The target was a CBM2 domain-containing protein from Micromonosporaceae.

Target sequence: MGAWSVDTPDVRGTYRVVQSFRDGFIGEILIKNTAGSDRAWTVRLDFPAGVGELRNQWLEGQPQPVFTQVDGEFVWRSTVDVRPGSTVSLRFQFGRVNAAPVPSVCTVNDAPCAFP

Starting minibinder sequence: MLRELYDYLEENSFKEAKKKFGKEKFKEFYRKMKEEGVISSDLADFYIKEAEKIDENGKSSMGTELHKNFILEKLKEYFARQ

Here is the predicted structure of the unmutated complex.
């Protein structure tokens, strides 16, 4: 076993770039609740210098989260919990980047995002 | 056609615009933006696919106020180039 467990987080985020354009990119944090009960979530996201402005953001097929920016970090808080076993997709659009758009901070409920 | 979208968004939310114009008109707006080079072709194609998700009540997930501000910025730049 698993002991080693390290406690695997009940709410897990996976970051990916959905599509890149000359004038920016669209990214996704896929948020999965593996707990046996409903869970709220908070996403924190930041990038190294050189990422453009946040130009769009939305949660697919769900009531929209509350978006704020705290000390330069982008923060989304759920308004509706995610049901057990369910996944929601948080999408965002940033402007032009100088390099691959890899976050310097990506967490869901303080757990680091996975990168595929 | 793009002036009509711009004028409406200056005074109304993107949510209101989706209700007013609906799916087919938004697809047309984004197609025109593609044709005129307002935004890159790939981004316009992405927005056209998102516009297809607008339901009969004018609701869809994409189209928050950040998107409104971006669209207004791009249309303003476009009109200044004409």
């Amino acid at each position: 076993m698993g002991a080693w467990s390290v406690d695997t987080p009940d709410v897990r985020g996976t970051y990916r770039v959905v599509q890149s354009f000359r004038d920016g990119f669209i990214g996704e944090i896929l948020i999965k609740n593996t707990a046996g009960s409903d869970r709220a979530w908070t996403v924190r996201l930041d990038f190294p210098a050189g990422v453009g402005e946040l130009r769009n953001q939305w949660l697919e097929g769900q009531p929209q989260p509350v978006f704020t920016q705290v000390d330069g970090e982008f923060v989304w808080r759920s308004t509706v919990d995610v049901r057990p076993g369910s996944t929601v997709s948080l999408r965002f659009q940033f402007g032009r980047v100088n390099a691959a758009p890899v976050p310097s901070v990506c967490t869901v409920n303080d757990a680091p995002c996975a990168f595929p | 056609m793009l002036r009509e979208l711009y004028d409406y968004l200056e005074e109304n939310s993107f949510k209101e615009a989706k209700k007013k114009f609906g799916k087919e008109k938004f697809k047309e707006f984004y197609r025109k933006m593609k044709e005129e080079g307002v935004i890159s072709s790939d981004l316009a194609d992405f927005y056209i696919k998102e516009a297809e998700k607008i339901d009969e009540n004018g609701k869809s997930s994409m189209g928050t106020e950040l998107h409104k501000n971006f669209i207004l910025e791009k249309l303003k730049e476009y009109f200044a180039r004409q």

All structures and binding effects described here were computed, and however plausible, none was measured.

The first variant was M62F/F70Y. The binder's Met62, in a loop, rested against the target's Trp58, and Phe70, in helix 5, lay against the target's Arg55. Predicted affinity increased, and the variant became the baseline. Phe62 kept the Trp58 contact and also reached the target's Asn56, while Tyr70 stayed on Arg55 and added a hydrogen bond to the target's Asp23. The broader packing, the new hydroxyl or both may have helped.

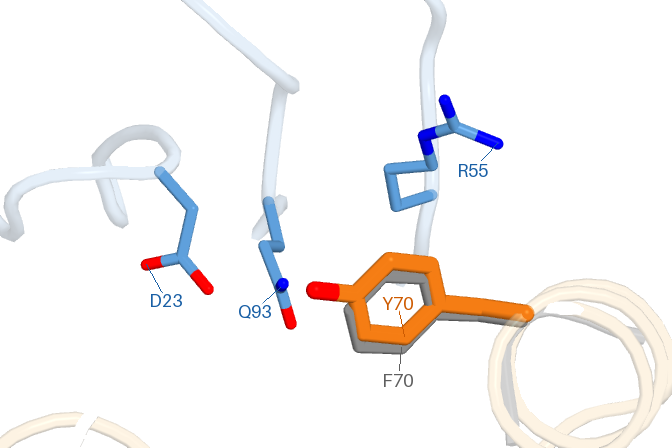
F70Y beside the target's Asp23, Arg55 and Gln93, with the old side chain in gray, the new one in orange and target residues in blue. These views use one predicted model apiece and draw its polar contacts as dashes; the text counts only contacts that most of the models share.

L43W/T64S changed a helix 4 leucine that touched the target's Phe21 and a loop threonine hydrogen-bonded to the backbone of its Gln57. This pair came out far behind in the prediction. Trp43 spread across the target's Phe21, Gly24, Phe25, Ile26 and Gln93 and bonded to Asp23. Ser64 switched to the target's Asn56, which lost its hydrogen bond with the binder's His67. The bulky indole may have gained its contacts by displacing the rest of the interface.

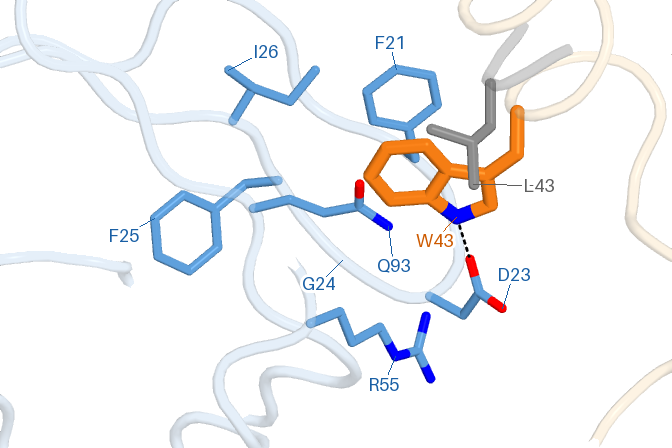
L43W among the target's Phe21, Asp23, Ile26 and Gln93.

In S61I/H67N, the original loop serine touched the target's Glu60 and bonded to the backbone of its Gly61, while the helix 5 histidine bonded to its Asn56. Predicted affinity decreased sharply. Ile61 leaned on the target's Trp58, and Asn67 touched Asn56 without the hydrogen bond. The salt bridge from the binder's Lys53 to Glu60 also vanished, so lost polar contacts were a likely cost.

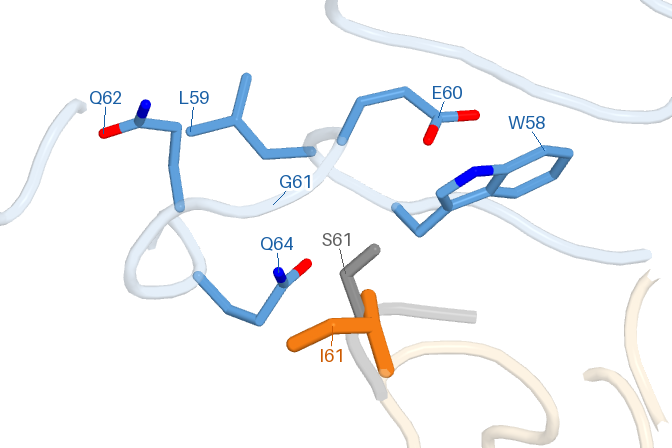
S61I near the target's Trp58, Glu60 and Gly61.

D42E/F46I/Y47M reworked helix 4, where Asp42 touched the target's Phe21, Phe46 nestled among its Phe21, Ile26 and Trp58, and Tyr47 hydrogen-bonded to its Gln93. The prediction put the variant far behind the baseline. Glu42 shifted to the target's Gln19, Ile46 reached only Gln19 and Ile26, and Met47 made just glancing contact. Removing two aromatic rings probably left the target's hydrophobic patch poorly covered.

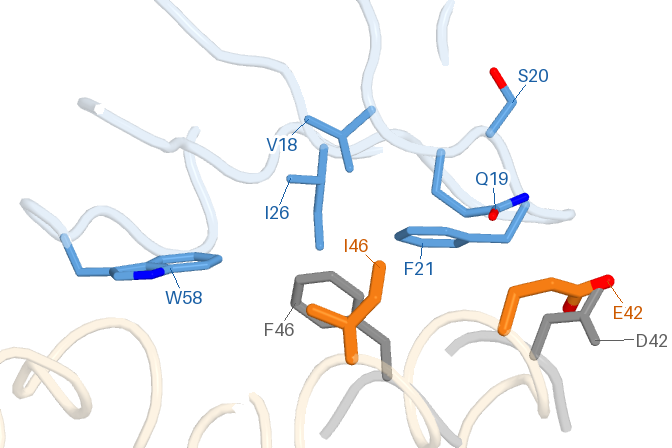
F46I and D42E with the target's Gln19, Phe21, Ile26 and Trp58.

L43R/S61R placed arginines where leucine had met the target's Phe21 and serine had met its Glu60 and Gly61. Computed affinity decreased steeply. The binder could not be placed reliably on the target, so no new contacts could explain the result. Long, charged side chains may have been hard to accommodate at one or both sites.

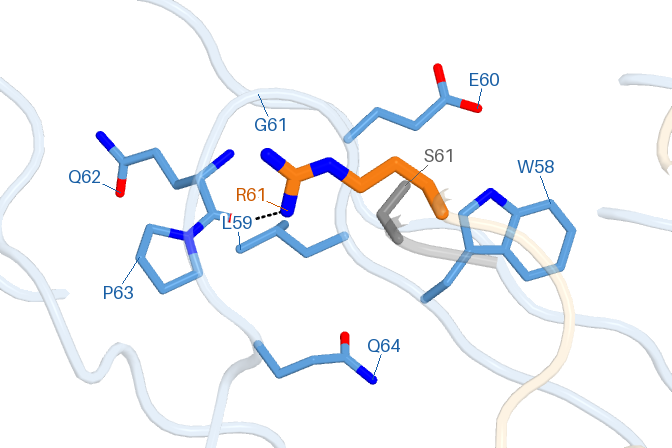
S61R alongside the target's Trp58, Glu60 and Gly61.

L43A/K53Y/S61I replaced the same leucine and serine, along with Lys53, the helix 4 salt-bridge partner of the target's Glu60. The variant came out far behind in the prediction, and its binding geometry was uncertain. On chemical grounds, it may have suffered from giving up a hydrophobic contact, a charge pair and a hydrogen-bonding serine all at once.

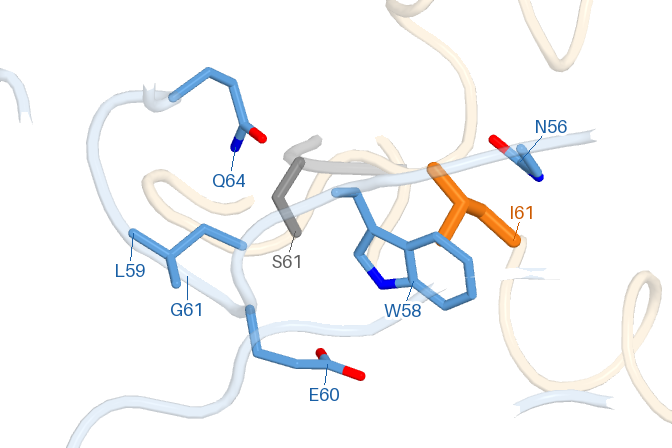
S61I near the target's Trp58, Glu60 and Gly61, with the variant laid onto the earlier design's pose.

Next came I39V/F62T/Y70D. The binder's loop residue Ile39 only grazed the target's Asp23, Phe62 lay against its Asn56 and Trp58, and Tyr70 contacted its Asp23 and Arg55. The variant came out ahead in the prediction and became the new baseline. Val39 remained peripheral, Thr62 still touched Trp58, and Asp70 formed a salt bridge with Arg55. That charge pair plausibly outweighed several lost hydrogen bonds, though its effect was not isolated.

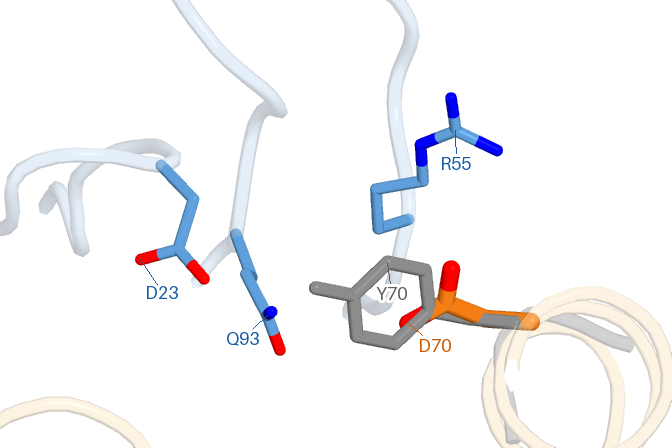
Y70D with the target's Asp23, Arg55 and Gln93.

E65P/D70Y altered two helix 5 residues: Glu65, which had no stable contact with the target, and Asp70, now paired with the target's Arg55. A large decrease in predicted affinity followed. Pro65 found no partner either, and Tyr70 lay against Arg55 with no salt bridge. Losing the charge pair was a likely cause, but proline could also have disturbed the helix.

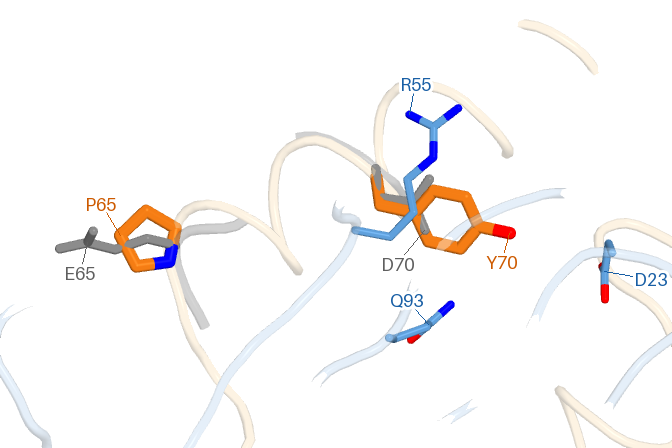
D70Y and E65P, shown with the target's Asp23, Arg55 and Gln93.

E50R/G63P reversed a negative charge in helix 4 close to the target's Glu60 and replaced a loop glycine whose backbone bonded to the target's Asn56. The variant fell behind in the prediction. Arg50 did form a salt bridge with Glu60, and both new residues touched the target's Trp58. However, the glycine's hydrogen bond disappeared, as did the one from the binder's Ser61 to the target's Gly61. Proline, rigid and lacking a backbone NH, may have reshaped the loop enough to mask any gain from arginine.

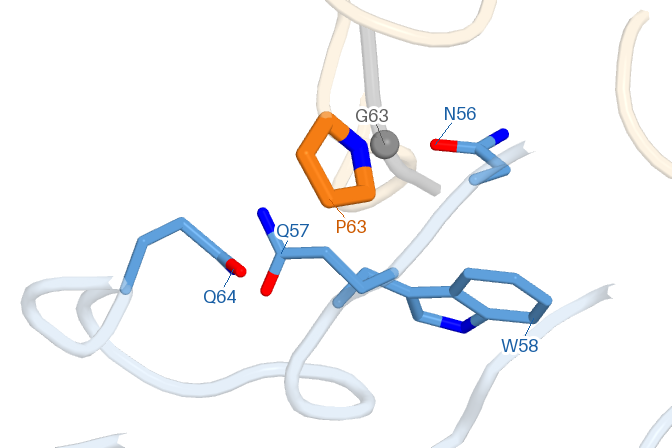
G63P beside the target's Asn56, Gln57 and Trp58.

S61G/D70N replaced the serine bonded to the target's Gly61 backbone and the aspartate paired with its Arg55. Modelled affinity decreased greatly. The binder's new glycine only brushed the target, and Asn70 touched Arg55 without a salt bridge. Each mutation removed a polar anchor, and glycine may also have loosened the loop.

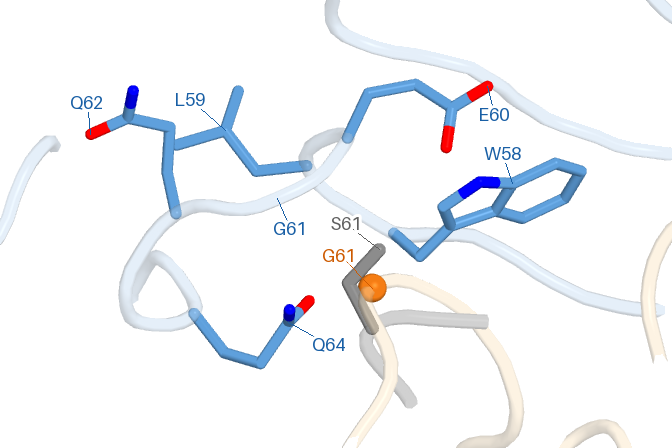
S61G with the target's Trp58, Leu59, Glu60 and Gly61.

K18Q/T62F changed a helix 2 lysine with no lasting target contact and the loop threonine that touched the target's Trp58. Predicted affinity increased, and both mutations were carried into the baseline. Phe62 lay against Trp58 and bonded through its backbone to the target's Asn56. The binder's Ser61 gained contact with Trp58 and a hydrogen bond to the backbone of the target's Leu59. Since Gln18 stayed out of the interface, a better-seated loop seemed the likelier explanation.

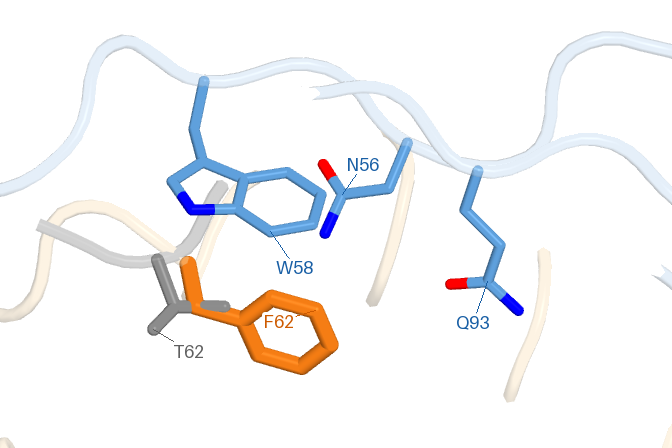
T62F near the target's Asn56, Trp58 and Gln93.

F62E/E73Y exchanged that phenylalanine on the target's Trp58 and a helix 5 glutamate that made a second salt bridge to the target's Arg55. In the prediction, the variant trailed far behind. Glu62 scarcely reached Trp58, Tyr73 had no stable partner, and the binder's Ser61 and Thr64 lost their hydrogen bonds to the target. A carboxylate probably suited the indole surface poorly, adding to the cost of the missing salt bridge.

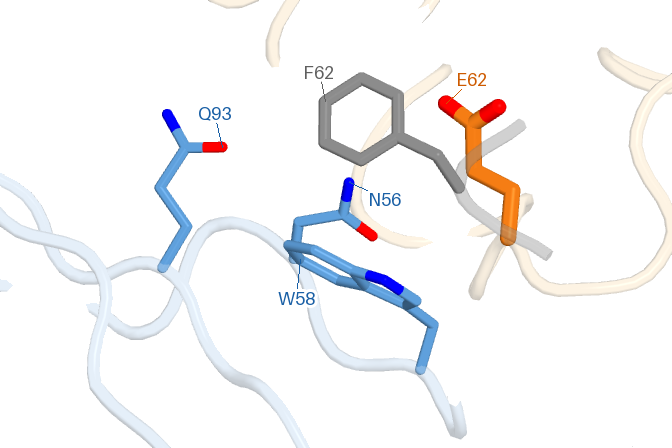
F62E with the target's Asn56, Trp58 and Gln93.

L43F/D70N enlarged the leucine on the target's Phe21 and neutralized the aspartate facing its Arg55. Predicted affinity decreased. Both new residues kept those neighbors, but the salt bridge at position 70 was gone, and the binder's Ser40 lost its hydrogen bonds to the target's Asp23. The missing charge or a shift caused by the larger ring could have been responsible.

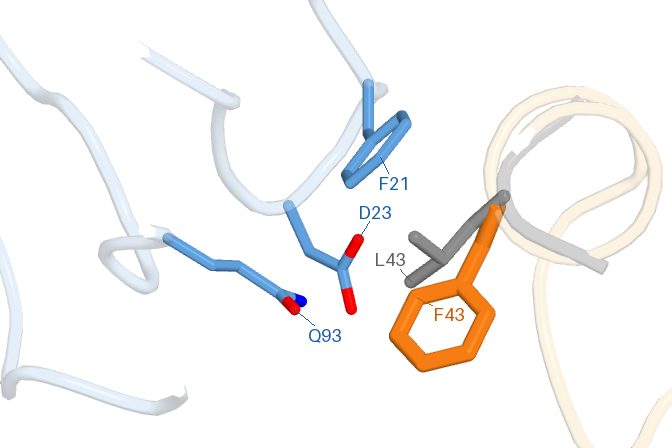
L43F beside the target's Phe21, Asp23 and Gln93.

L43Y/E50I/F62Y changed the binder residues facing the target's Phe21, Glu60 and Trp58, respectively. It came out far behind in the prediction. Both tyrosines preserved their predecessors' contacts, and Ile50 removed a like-charge pairing while hardly touching Glu60. The binder's Ser40 again let go of the target's Asp23, but the contacts did not clearly account for so large a decrease.

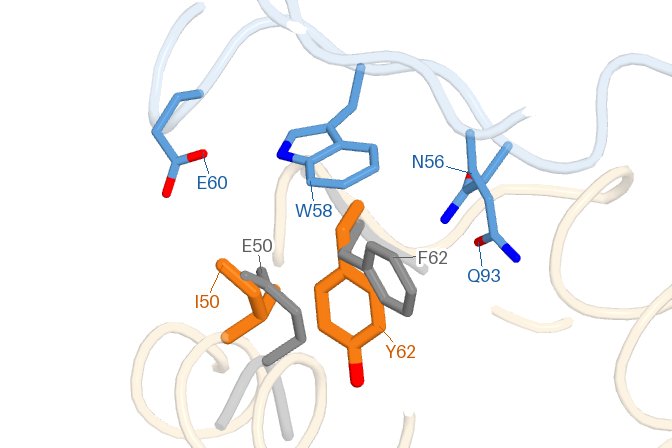
F62Y and E50I with the target's Asn56, Trp58 and Glu60.

D42E/L43N altered two helix 4 neighbors that both rested on the target's Phe21. Computed affinity decreased sharply. Both stayed on that ring, with Glu42 bonding to the target's Arg22 backbone and Asn43 to its Asp23 and Gln93. Yet Glu42 brought negative charge near Asp23, and the binder's Glu73 lost its salt bridge. The new hydrogen bonds may not have repaid those costs, or that of putting a polar amide against Phe21.

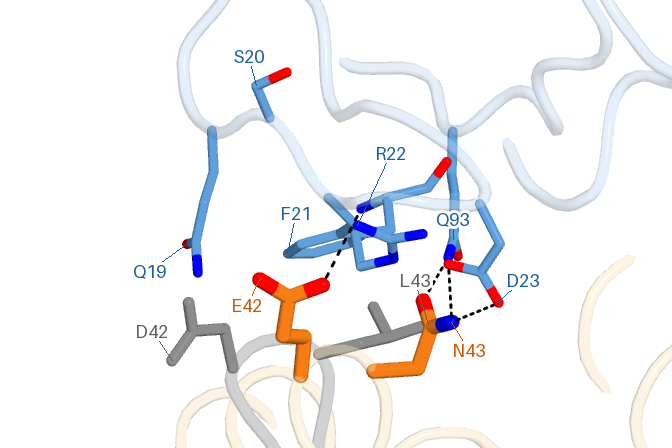
L43N and D42E among the target's Phe21, Arg22, Asp23 and Gln93.

F46Y/K53R modified the ring lying among the target's Phe21, Ile26 and Trp58 and the lysine paired with its Glu60. Predicted affinity was essentially unchanged, and the baseline was kept. Tyr46 retained the packing and added a hydrogen bond to the target's Arg91, while Arg53 maintained the salt bridge. Both mutations apparently preserved the chemistry that mattered.

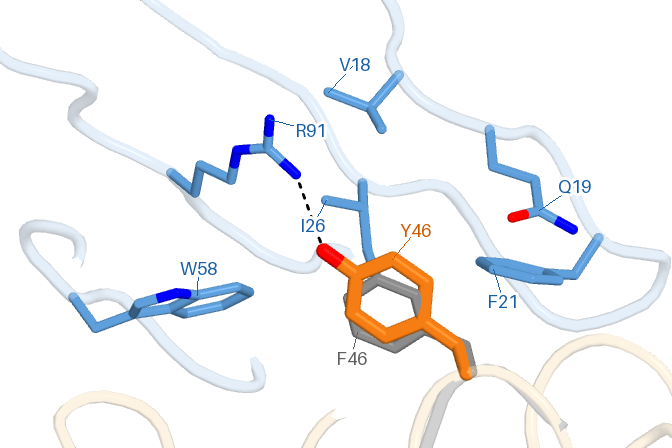
F46Y with the target's Phe21, Ile26, Trp58 and Arg91.

S61V/F62M/L66N replaced the serine bonded to the target's Leu59 and Gly61 backbones, the phenylalanine on its Trp58, and a helix 5 leucine touching its Leu54 and Asn56. The prediction left this variant far behind. Val61 touched Trp58 and made a backbone bond to Asn56, but the serine's bonds were lost. Met62 had no stable contact, and Asn66 traded Leu54 for a hydrogen bond to the target's Gln57. The loop had probably slipped into a poorer fit.

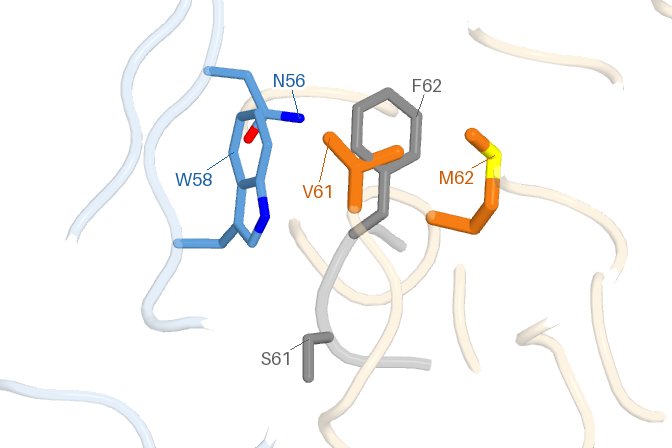
S61V and F62M near the target's Asn56 and Trp58, with the old binder laid onto the new pose.

The best design overall was therefore the baseline established by K18Q/T62F. It carried K18Q/I39V/M62F/F70D relative to the start and came out far ahead of it in the prediction, with a confidently modelled interface.

Final sequence: MLRELYDYLEENSFKEAQKKFGKEKFKEFYRKMKEEGVVSSDLADFYIKEAEKIDENGKSSFGTELHKNDILEKLKEYFARQ

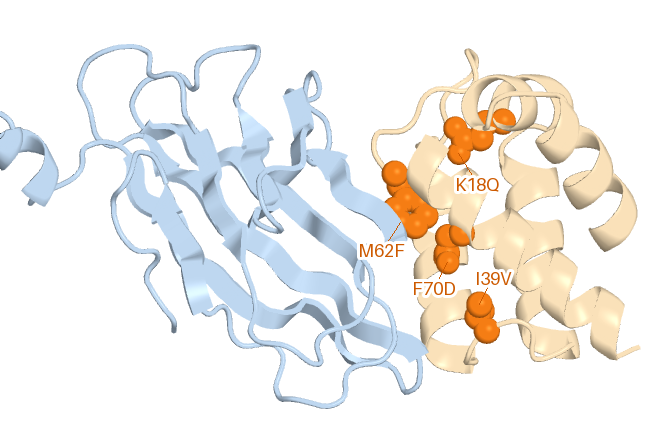
The final complex, with the target in pale blue, the binder in pale orange and side chains that differ from the start as orange spheres.

Taken together, the predictions favored a binder that covered the target's Phe21, Ile26 and Trp58 with hydrophobic side chains and met the flanking charges with opposite ones. On the binder's helix 4, that meant leucine at 43, phenylalanine or tyrosine at 46, Tyr47 bonding to the target's Gln93, and lysine or arginine at 53 facing its Glu60. In the following loop, they favored Ser61 for bonding to the target's backbone and Phe62 against its Trp58. On helix 5, they favored Leu66 against the target's Leu54, with acidic residues at 70 and 73 around its Arg55.

Variants fared worse in the predictions when they replaced the binder's Leu43 or Ser61, removed the negative charge at 70, or put glutamate at 62 or proline at 63 or 65. Because mutations always came in groups, these preferences remained inferences. Across the variants, though, new contacts seldom raised predicted affinity when they came at the expense of established packing, backbone hydrogen bonds or salt bridges.